The target was an HTH hxlR-type domain-containing protein from Actinomycetes.

Target sequence: MTTRHRGDVYSATCPCRPILDLLADKWSALIIGALEGGPMRFGELKARLQGVSPKVLTAALRRLESGGFLTRTVLPEVPLHVEYELTDLGRGASEPLAALRDWVDGNLDRFGITGESGGRSTVKKLGPG

Starting binder sequence: SEKEIVESMAKAIEKFKAFVKTILESKKKEGYKTAEEVKELLEVAVEKFINLGRELLEDEINN

In silico complex, binder last:
């Protein structure tokens, strides 16, 4: 029969749904990383996440809010002051994501150079790996 | 190589697995899926986590 495409994994009853939303794209992970230092406004997030469009940032923030990773707070000022802040769940997610960022930083040289990393010019290893 | 990449991510993967298990344990009483479904879900989530790491690494290299 035709699948719903939004089967049980993506339904509101799936406890894993927030986890999948967290991993939907790199901006979600970067937003959580940016918020580790405390609440930030939309413009601050956009400036920190260089290259993100306002539309993409808005969509990612909505997805993370819906998943319970952050809260959006509107402060009654003129003009309105909106801040985003990690929840306890978001802070829980930040730990593995921080470890992933540390992994990236520590492995730029090792995995970022295509071809013969290391440059030892040994000929005994001609194949992959 | 892919094997070396995954092995080097082991610490991050273990932290992610612990996080996922914590979420799944907190949701256990709300019509929780079978043990097989949970295992498959964890495997999918870990695969996506590894792919996210590759995407982030590639972005840094190209900058």
């Amino acid at each position: 029969m035709t699948t719903r495409h939004r089967g049980d994994v993506y339904s509101a009853t799936c406890p894993c749904r927030p986890i999948l939303d967290l991993l939907a794209d790199k901006w979600s992970a970067l937003i959580i990383g940016a918020l580790e230092g405390g609440p930030m406004r939309f413009g601050e997030l956009k400036a920190r996440l260089q290259g993100v469009s306002p539309k993409v940032l808005t969509a990612a923030l909505r997805r993370l809010e819906s998943g319970g990773f952050l809260t959006r707070t509107v402060l009654p000022e003129v003009p309105l002051h909106v801040e985003y802040e990690l929840t306890d769940l978001g802070r829980g997610a930040s730990e593995p994501l921080a470890a992933l960022r540390d992994w990236v930083d520590g492995n730029l040289d090792r995995f970022g150079i295509t071809g013969e990393s290391g440059g030892r010019s040994t000929v005994k290893k001609l194949g992959p790996g | 190589s892919e094997k070396e990449i995954v092995e080097s991510m082991a610490k991050a993967i273990e932290k992610f697995k612990a996080f996922v298990k914590t979420i799944l344990e907190s949701k256990k009483k709300e019509g929780y899926k079978t043990a097989e479904e949970v295992k498959e879900l964890l495997e999918v989530a870990v695969e996506k986590f590894i792919n996210l790491g590759r995407e982030l690494l590639e972005d840094e290299i190209n900058n």

All structures and binding outcomes here were predicted by computer, not measured.

## Variant 1: F49→Y, I61→A

Swapping F49→Y and I61→A in the binder sent computed binding sharply down. F49, on helix 2, had rested against target L23, P96 and L100, and I61 against target G112. The variant could not be placed reliably. A tyrosine hydroxyl may be costly to bury in that nonpolar patch, though shortening I61 could also have mattered.

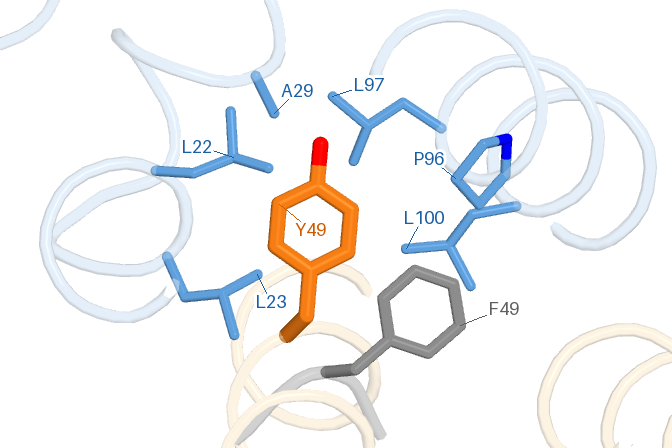
F49→Y overlaid on the parent pose near target L23, P96 and L100, with the old side chain gray, the new one orange and target residues blue. Here and below, any dashes link polar atoms that lie close in one sampled model; the text counts only contacts that most of the models share.

## Variant 2: A12→F, G53→E

With A12→F and G53→E, the binder ranked far worse than the parent sequence. A12, on helix 1, had sat against target A99 and L100, while G53 had grazed target L100, W103 and V104. No dependable pose emerged, perhaps because these spots had little room for a ring or a charged side chain.

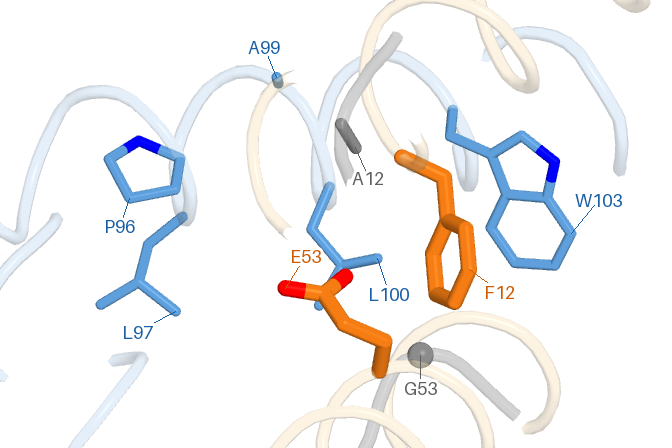
A12→F and G53→E overlaid on the parent pose, with target A99, L100 and W103.

## Variant 3: F19→A, D59→N

The pair F19→A and D59→N was predicted to destabilize the complex severely, leaving its geometry uncertain. Binder F19 had covered target L89, G92, A93 and P96, and D59 had formed a salt bridge with target K26. Losing the ring, the charge or both could explain the drop.

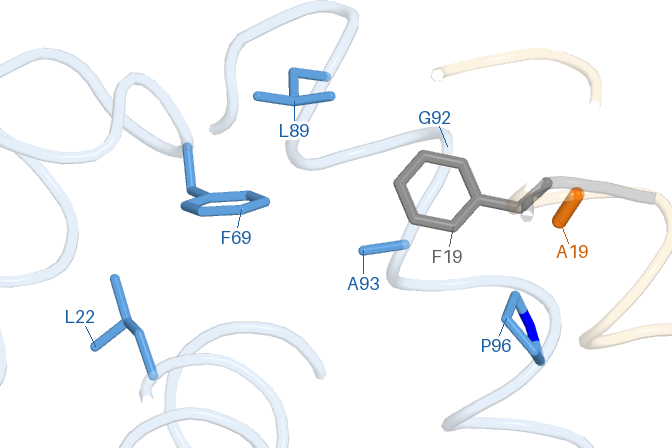
F19→A beside target L89, G92, A93 and P96.

## Variant 4: I5→K, L57→R

Computed binding fell steeply with I5→K and L57→R. Both original side chains had touched target W103 and F111, and L57 had also reached target V104 and L108. Positive charges probably suited this greasy surface poorly, although there was no trustworthy pose to inspect.

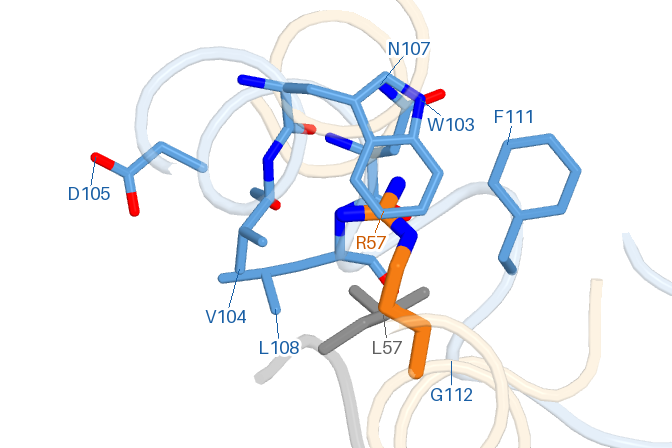
L57→R overlaid on the parent pose, among target W103, V104, L108 and F111.

## Variant 5: A12→L, V20→M

The variant carrying A12→L and V20→M ranked far worse. Binder L12 added target W103 to the alanine's contacts, and M20 still met target I19. However, the binder shifted, separating its K15 from target P96 and its F16 from target I19. Extra bulk may have pushed helix 1 out of its seat.

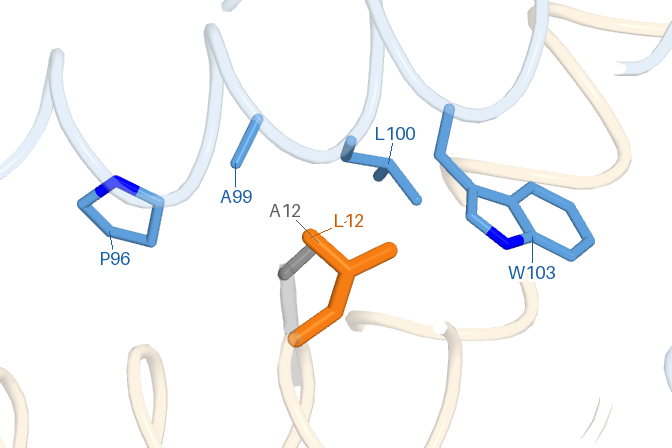
A12→L next to target A99, L100 and W103.

## Variant 6: K48→R, E60→Q

K48→R with E60→Q was predicted to be harmless but no improvement, so the parent sequence stayed. Binder R48 retained target L23 and lost L20, while Q60 touched target V104 and L108 just as the glutamate had. The charge at position 60 appeared dispensable in this pose.

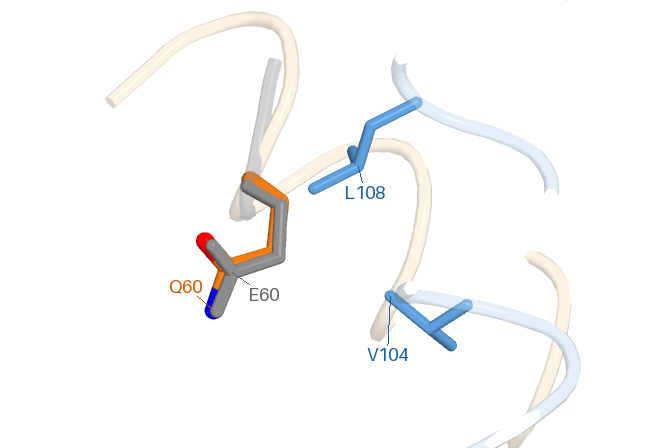
E60→Q near target V104 and L108, with the parent overlaid on the new pose.

## Variant 7: A12→W, L24→I

Together, A12→W and L24→I were predicted to weaken binding greatly, and the binder found no convincing placement. Tryptophan was plausibly too large for the alanine's space beside target A99 and L100. Altered branching at binder position 24, which had contacted target P15, may have contributed.

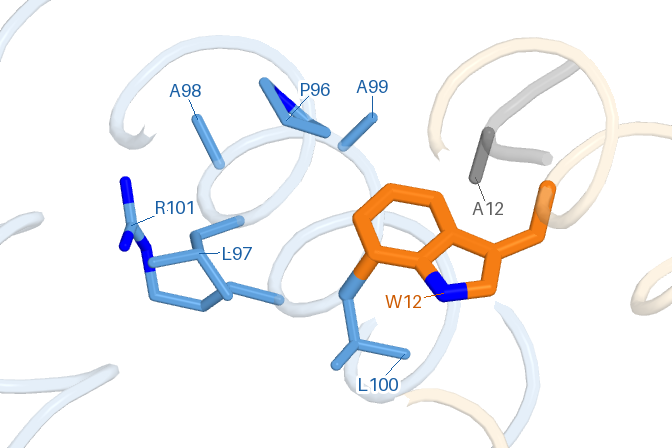
A12→W beside target P96, A99 and L100.

## Variant 8: F49→M, L52→D

Introducing F49→M and L52→D drove computed binding far down. Both original residues had leaned on target L100, with L52 also touching target K26. Aspartate could in principle pair with that lysine, but no reliable pose supported this. Stripping nonpolar cover from target L100 was a possible cause.

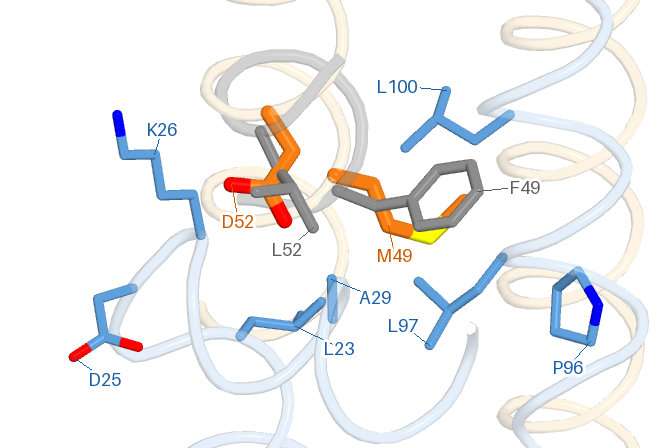
F49→M and L52→D overlaid on the parent pose, with target L23, K26 and L100.

## Variant 9: M9→L, K27→M

M9→L and K27→M left the ranking about level and were not kept. Binder L9 held on to target W103 but lost L100, whereas M27 reached target C16 as well as P15. Small gains and losses may have cancelled.

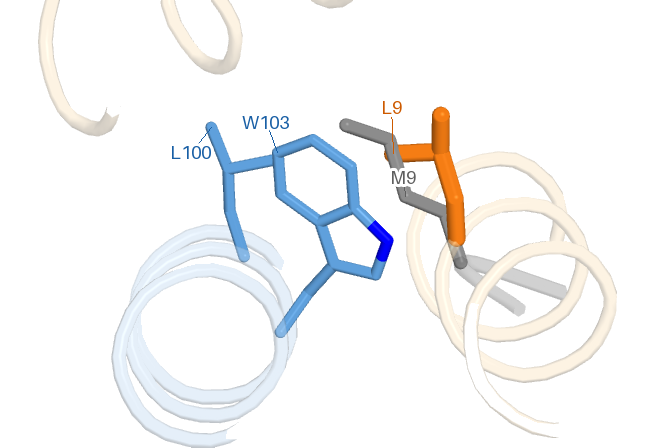
M9→L alongside target L100 and W103.

## Variant 10: I5→L, K33→L

With I5→L and K33→L, computed binding went up sharply, and this variant became the parent sequence. Binder position 5 moved from target W103 and F111 to G106, N107 and R110. In the binder's loop, L33 gave up the lysine's salt bridge to target D8 and made no lasting contact. Binder E2 gained target R110, while S8 lost its hydrogen bond to target W103. Leucine's shape and helix preference may have seated the start of helix 1 better, but neither swap was tested alone.

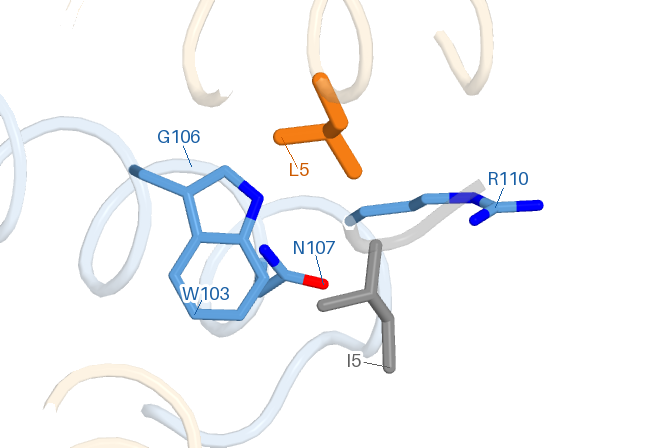
I5→L near target W103, G106, N107 and R110, with the previous parent overlaid on the new pose.

## Variant 11: A12→I, F16→I

A12→I plus F16→I ranked far worse than the new parent sequence. Binder I12 touched target L100 and W103 in addition to A99, but I16 lost target L23 and only brushed P96. The pose shifted, again suggesting crowding at position 12, possibly compounded by the missing ring.

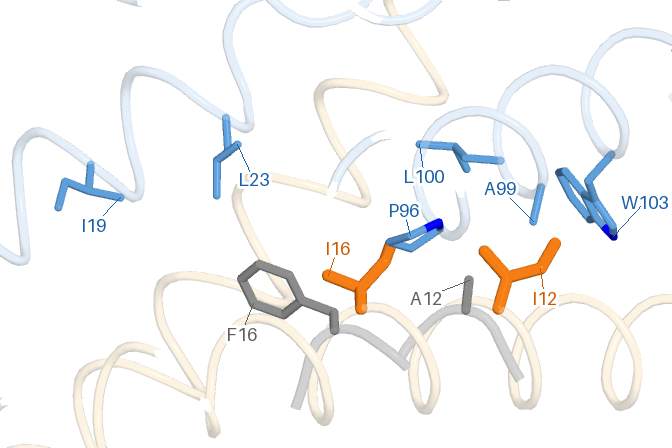
A12→I and F16→I with target L23, P96, A99, L100 and W103.

## Variant 12: K15→I, F16→V

Computed binding was essentially unchanged by K15→I and F16→V, and neither was carried forward. Binder I15 traded target A99 for E95 while keeping P96, and V16 retained only target P96. The binder shifted, restoring the hydrogen bond from its S8 to target W103. The ring at position 16 thus seemed replaceable, at least in this combination.

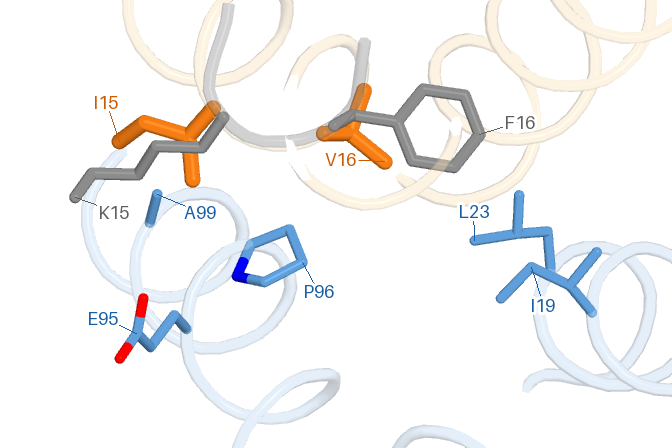
K15→I and F16→V with target L23, E95, P96 and A99.

## Variant 13: K27→Y, V44→E

The pair K27→Y and V44→E was predicted to strengthen binding, and both entered the parent sequence. Where binder K27 had touched only target P15, the tyrosine spread across C14, P15, C16 and I19. On helix 2, E44 formed a salt bridge with target R17, where valine had made no consistent contact. The pose adjusted, bringing binder F19 to target L23 and binder L24 to target L20. The broad ring, the charge pair or both may have supplied the gain.

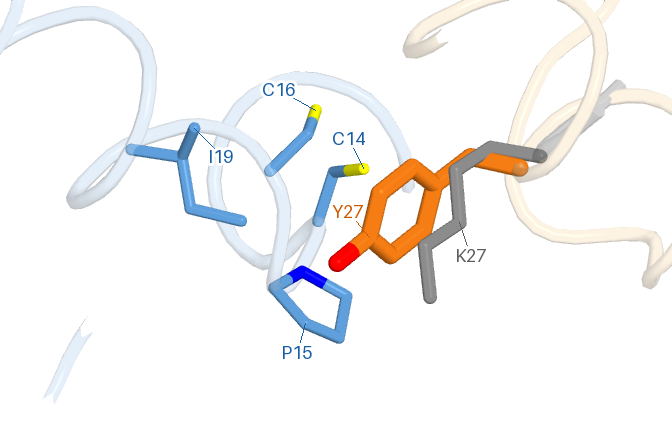
K27→Y near target C14, P15, C16 and I19, with the previous parent overlaid on the new pose.

## Variant 14: K15→A, R54→Q

After K15→A and R54→Q, the binder ranked worse. Its A15 still met target P96, and Q54 skimmed target W103 as the arginine had, so local contacts did not explain the decline. Farther away, binder L24 and L41 both lost target L20.

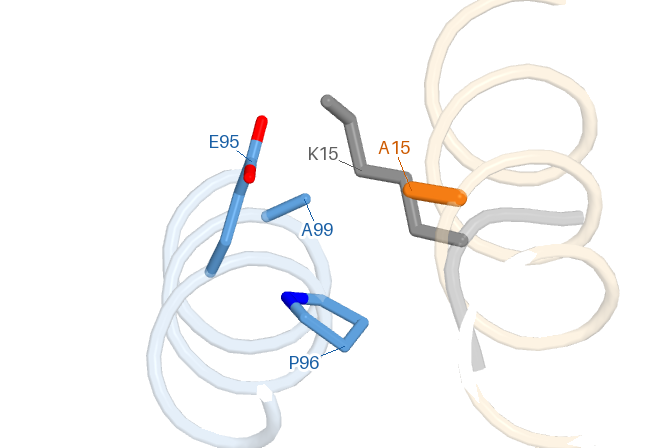
K15→A beside target E95, P96 and A99.

## Variant 15: L41→D, L52→W

L41→D and L52→W were predicted to be very harmful together, and no credible pose remained. Binder L41 had contacted target L20, and L52 had nestled among target A24, K26, A29 and L100. A charge against leucine, or an oversized ring in that niche, could have dislodged helix 2.

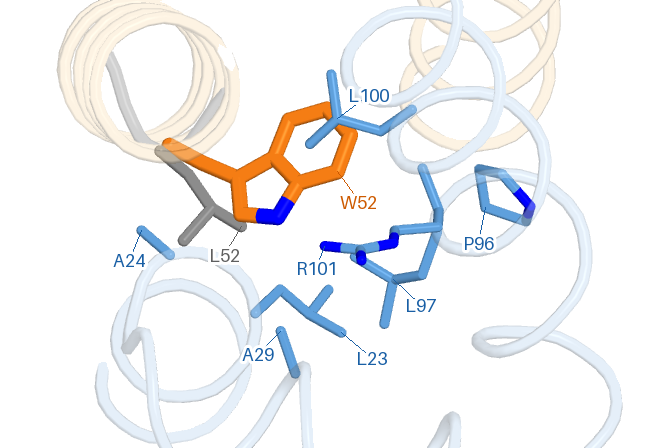
L52→W overlaid on the parent pose, near target A24, A29 and L100.

## Variant 16: I61→Y, N63→T

Computed binding dropped heavily with I61→Y and N63→T. Binder I61 had lain against target F111, while the terminal N63 had no persistent partner. Tyrosine may have fitted poorly there, but the variant's placement was too uncertain to establish a cause.

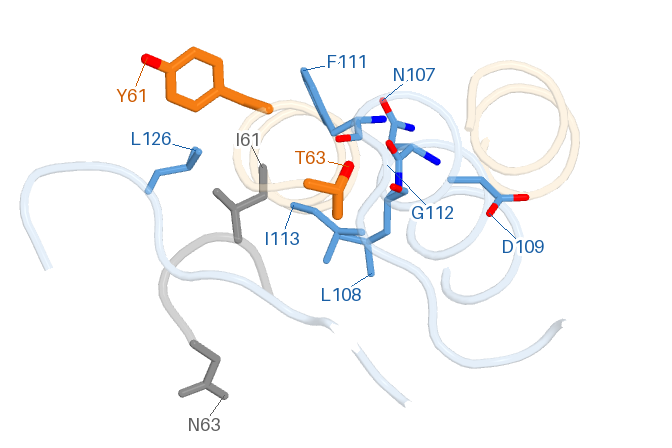
I61→Y and N63→T overlaid on the parent pose, near target L108, F111 and G112.

## Variant 17: I23→R, F49→A

Combining I23→R with F49→A was predicted to destabilize the complex greatly. Binder R23 made firmer contact with target L89, but A49 lost target P96 and scarcely reached L100. Binder L24 also came away from target C16 and L20. Removing the ring probably left a hollow, though the arginine's effect could not be separated.

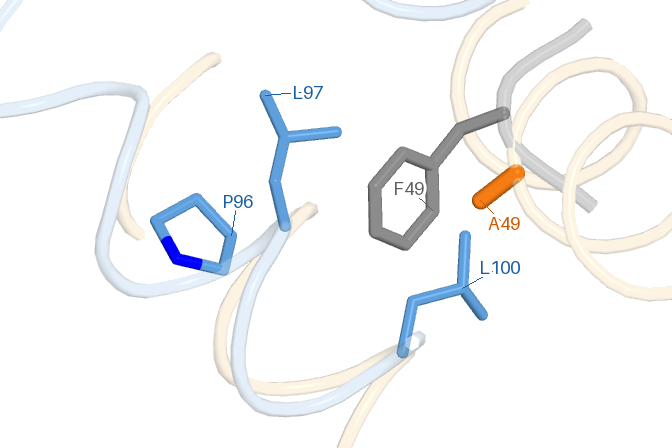
F49→A facing target P96, L97 and L100.

## Variant 18: M9→F, G31→E

Computed binding went down with M9→F and G31→E. Binder F9 kept the methionine's partners, target L100 and W103, while E31 in the loop lost the glycine's faint contact with target H5. Binder S8 and I61 parted from target W103 and F111, respectively, perhaps because the rigid ring disturbed nearby packing.

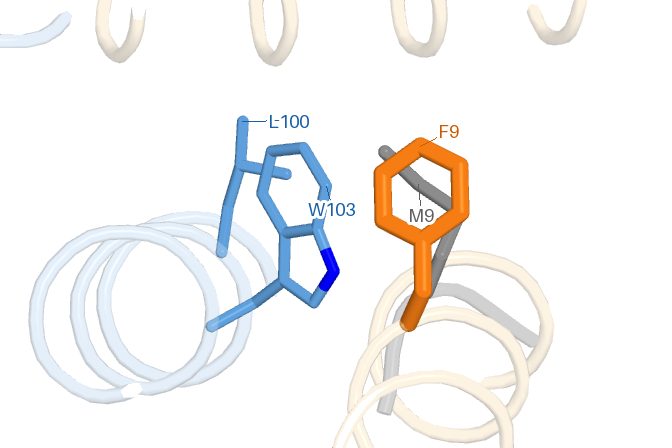
M9→F next to target L100 and W103.

## The resulting design

Variant 13 was the best overall and ranked far better than the start, carrying I5→L, K27→Y, K33→L and V44→E.

Final binder sequence: SEKELVESMAKAIEKFKAFVKTILESYKKEGYLTAEEVKELLEEAVEKFINLGRELLEDEINN

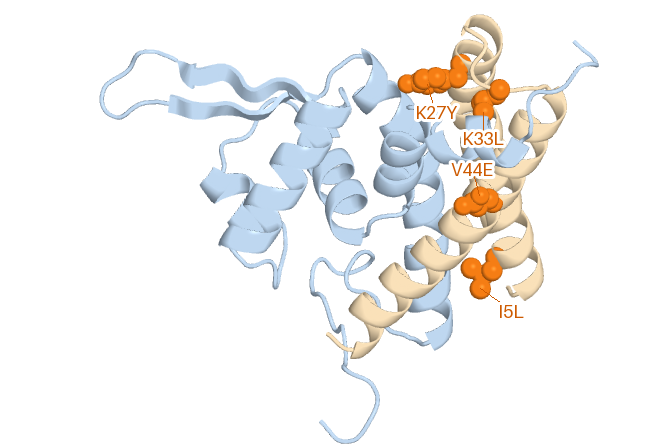
The final complex, with the target pale blue, the binder pale orange and the side chains changed from the start as orange spheres.

## What the predictions favored

The predictions favored a largely nonpolar face across both binder helices. At its center, F19, F49 and L52 covered the target surface around L23, A29, L89, P96 and L100, suggesting aromatic rings at 19 and 49 and a medium aliphatic side chain at 52. At one end, binder L5, M9, L57 and I61 supplied nonaromatic, hydrophobic contacts along target L100 to F111. At the other, the ring of binder Y27 covered target C14, P15, C16 and I19. Charges fitted where they had partners: binder E44, K48, D59 and E60 paired with target R17, D21, K26 and R101, respectively.

Because swaps came in pairs, preferences at single positions remained inferences. The most consistent were to keep binder position 12 as small as alanine and to retain F49, since every variant altering either ranked far worse. The predictions also argued against charges at binder positions 5, 41, 52 and 57, and against bulky rings at 9, 52 and 61. Positions 16, 48 and 60 appeared more tolerant.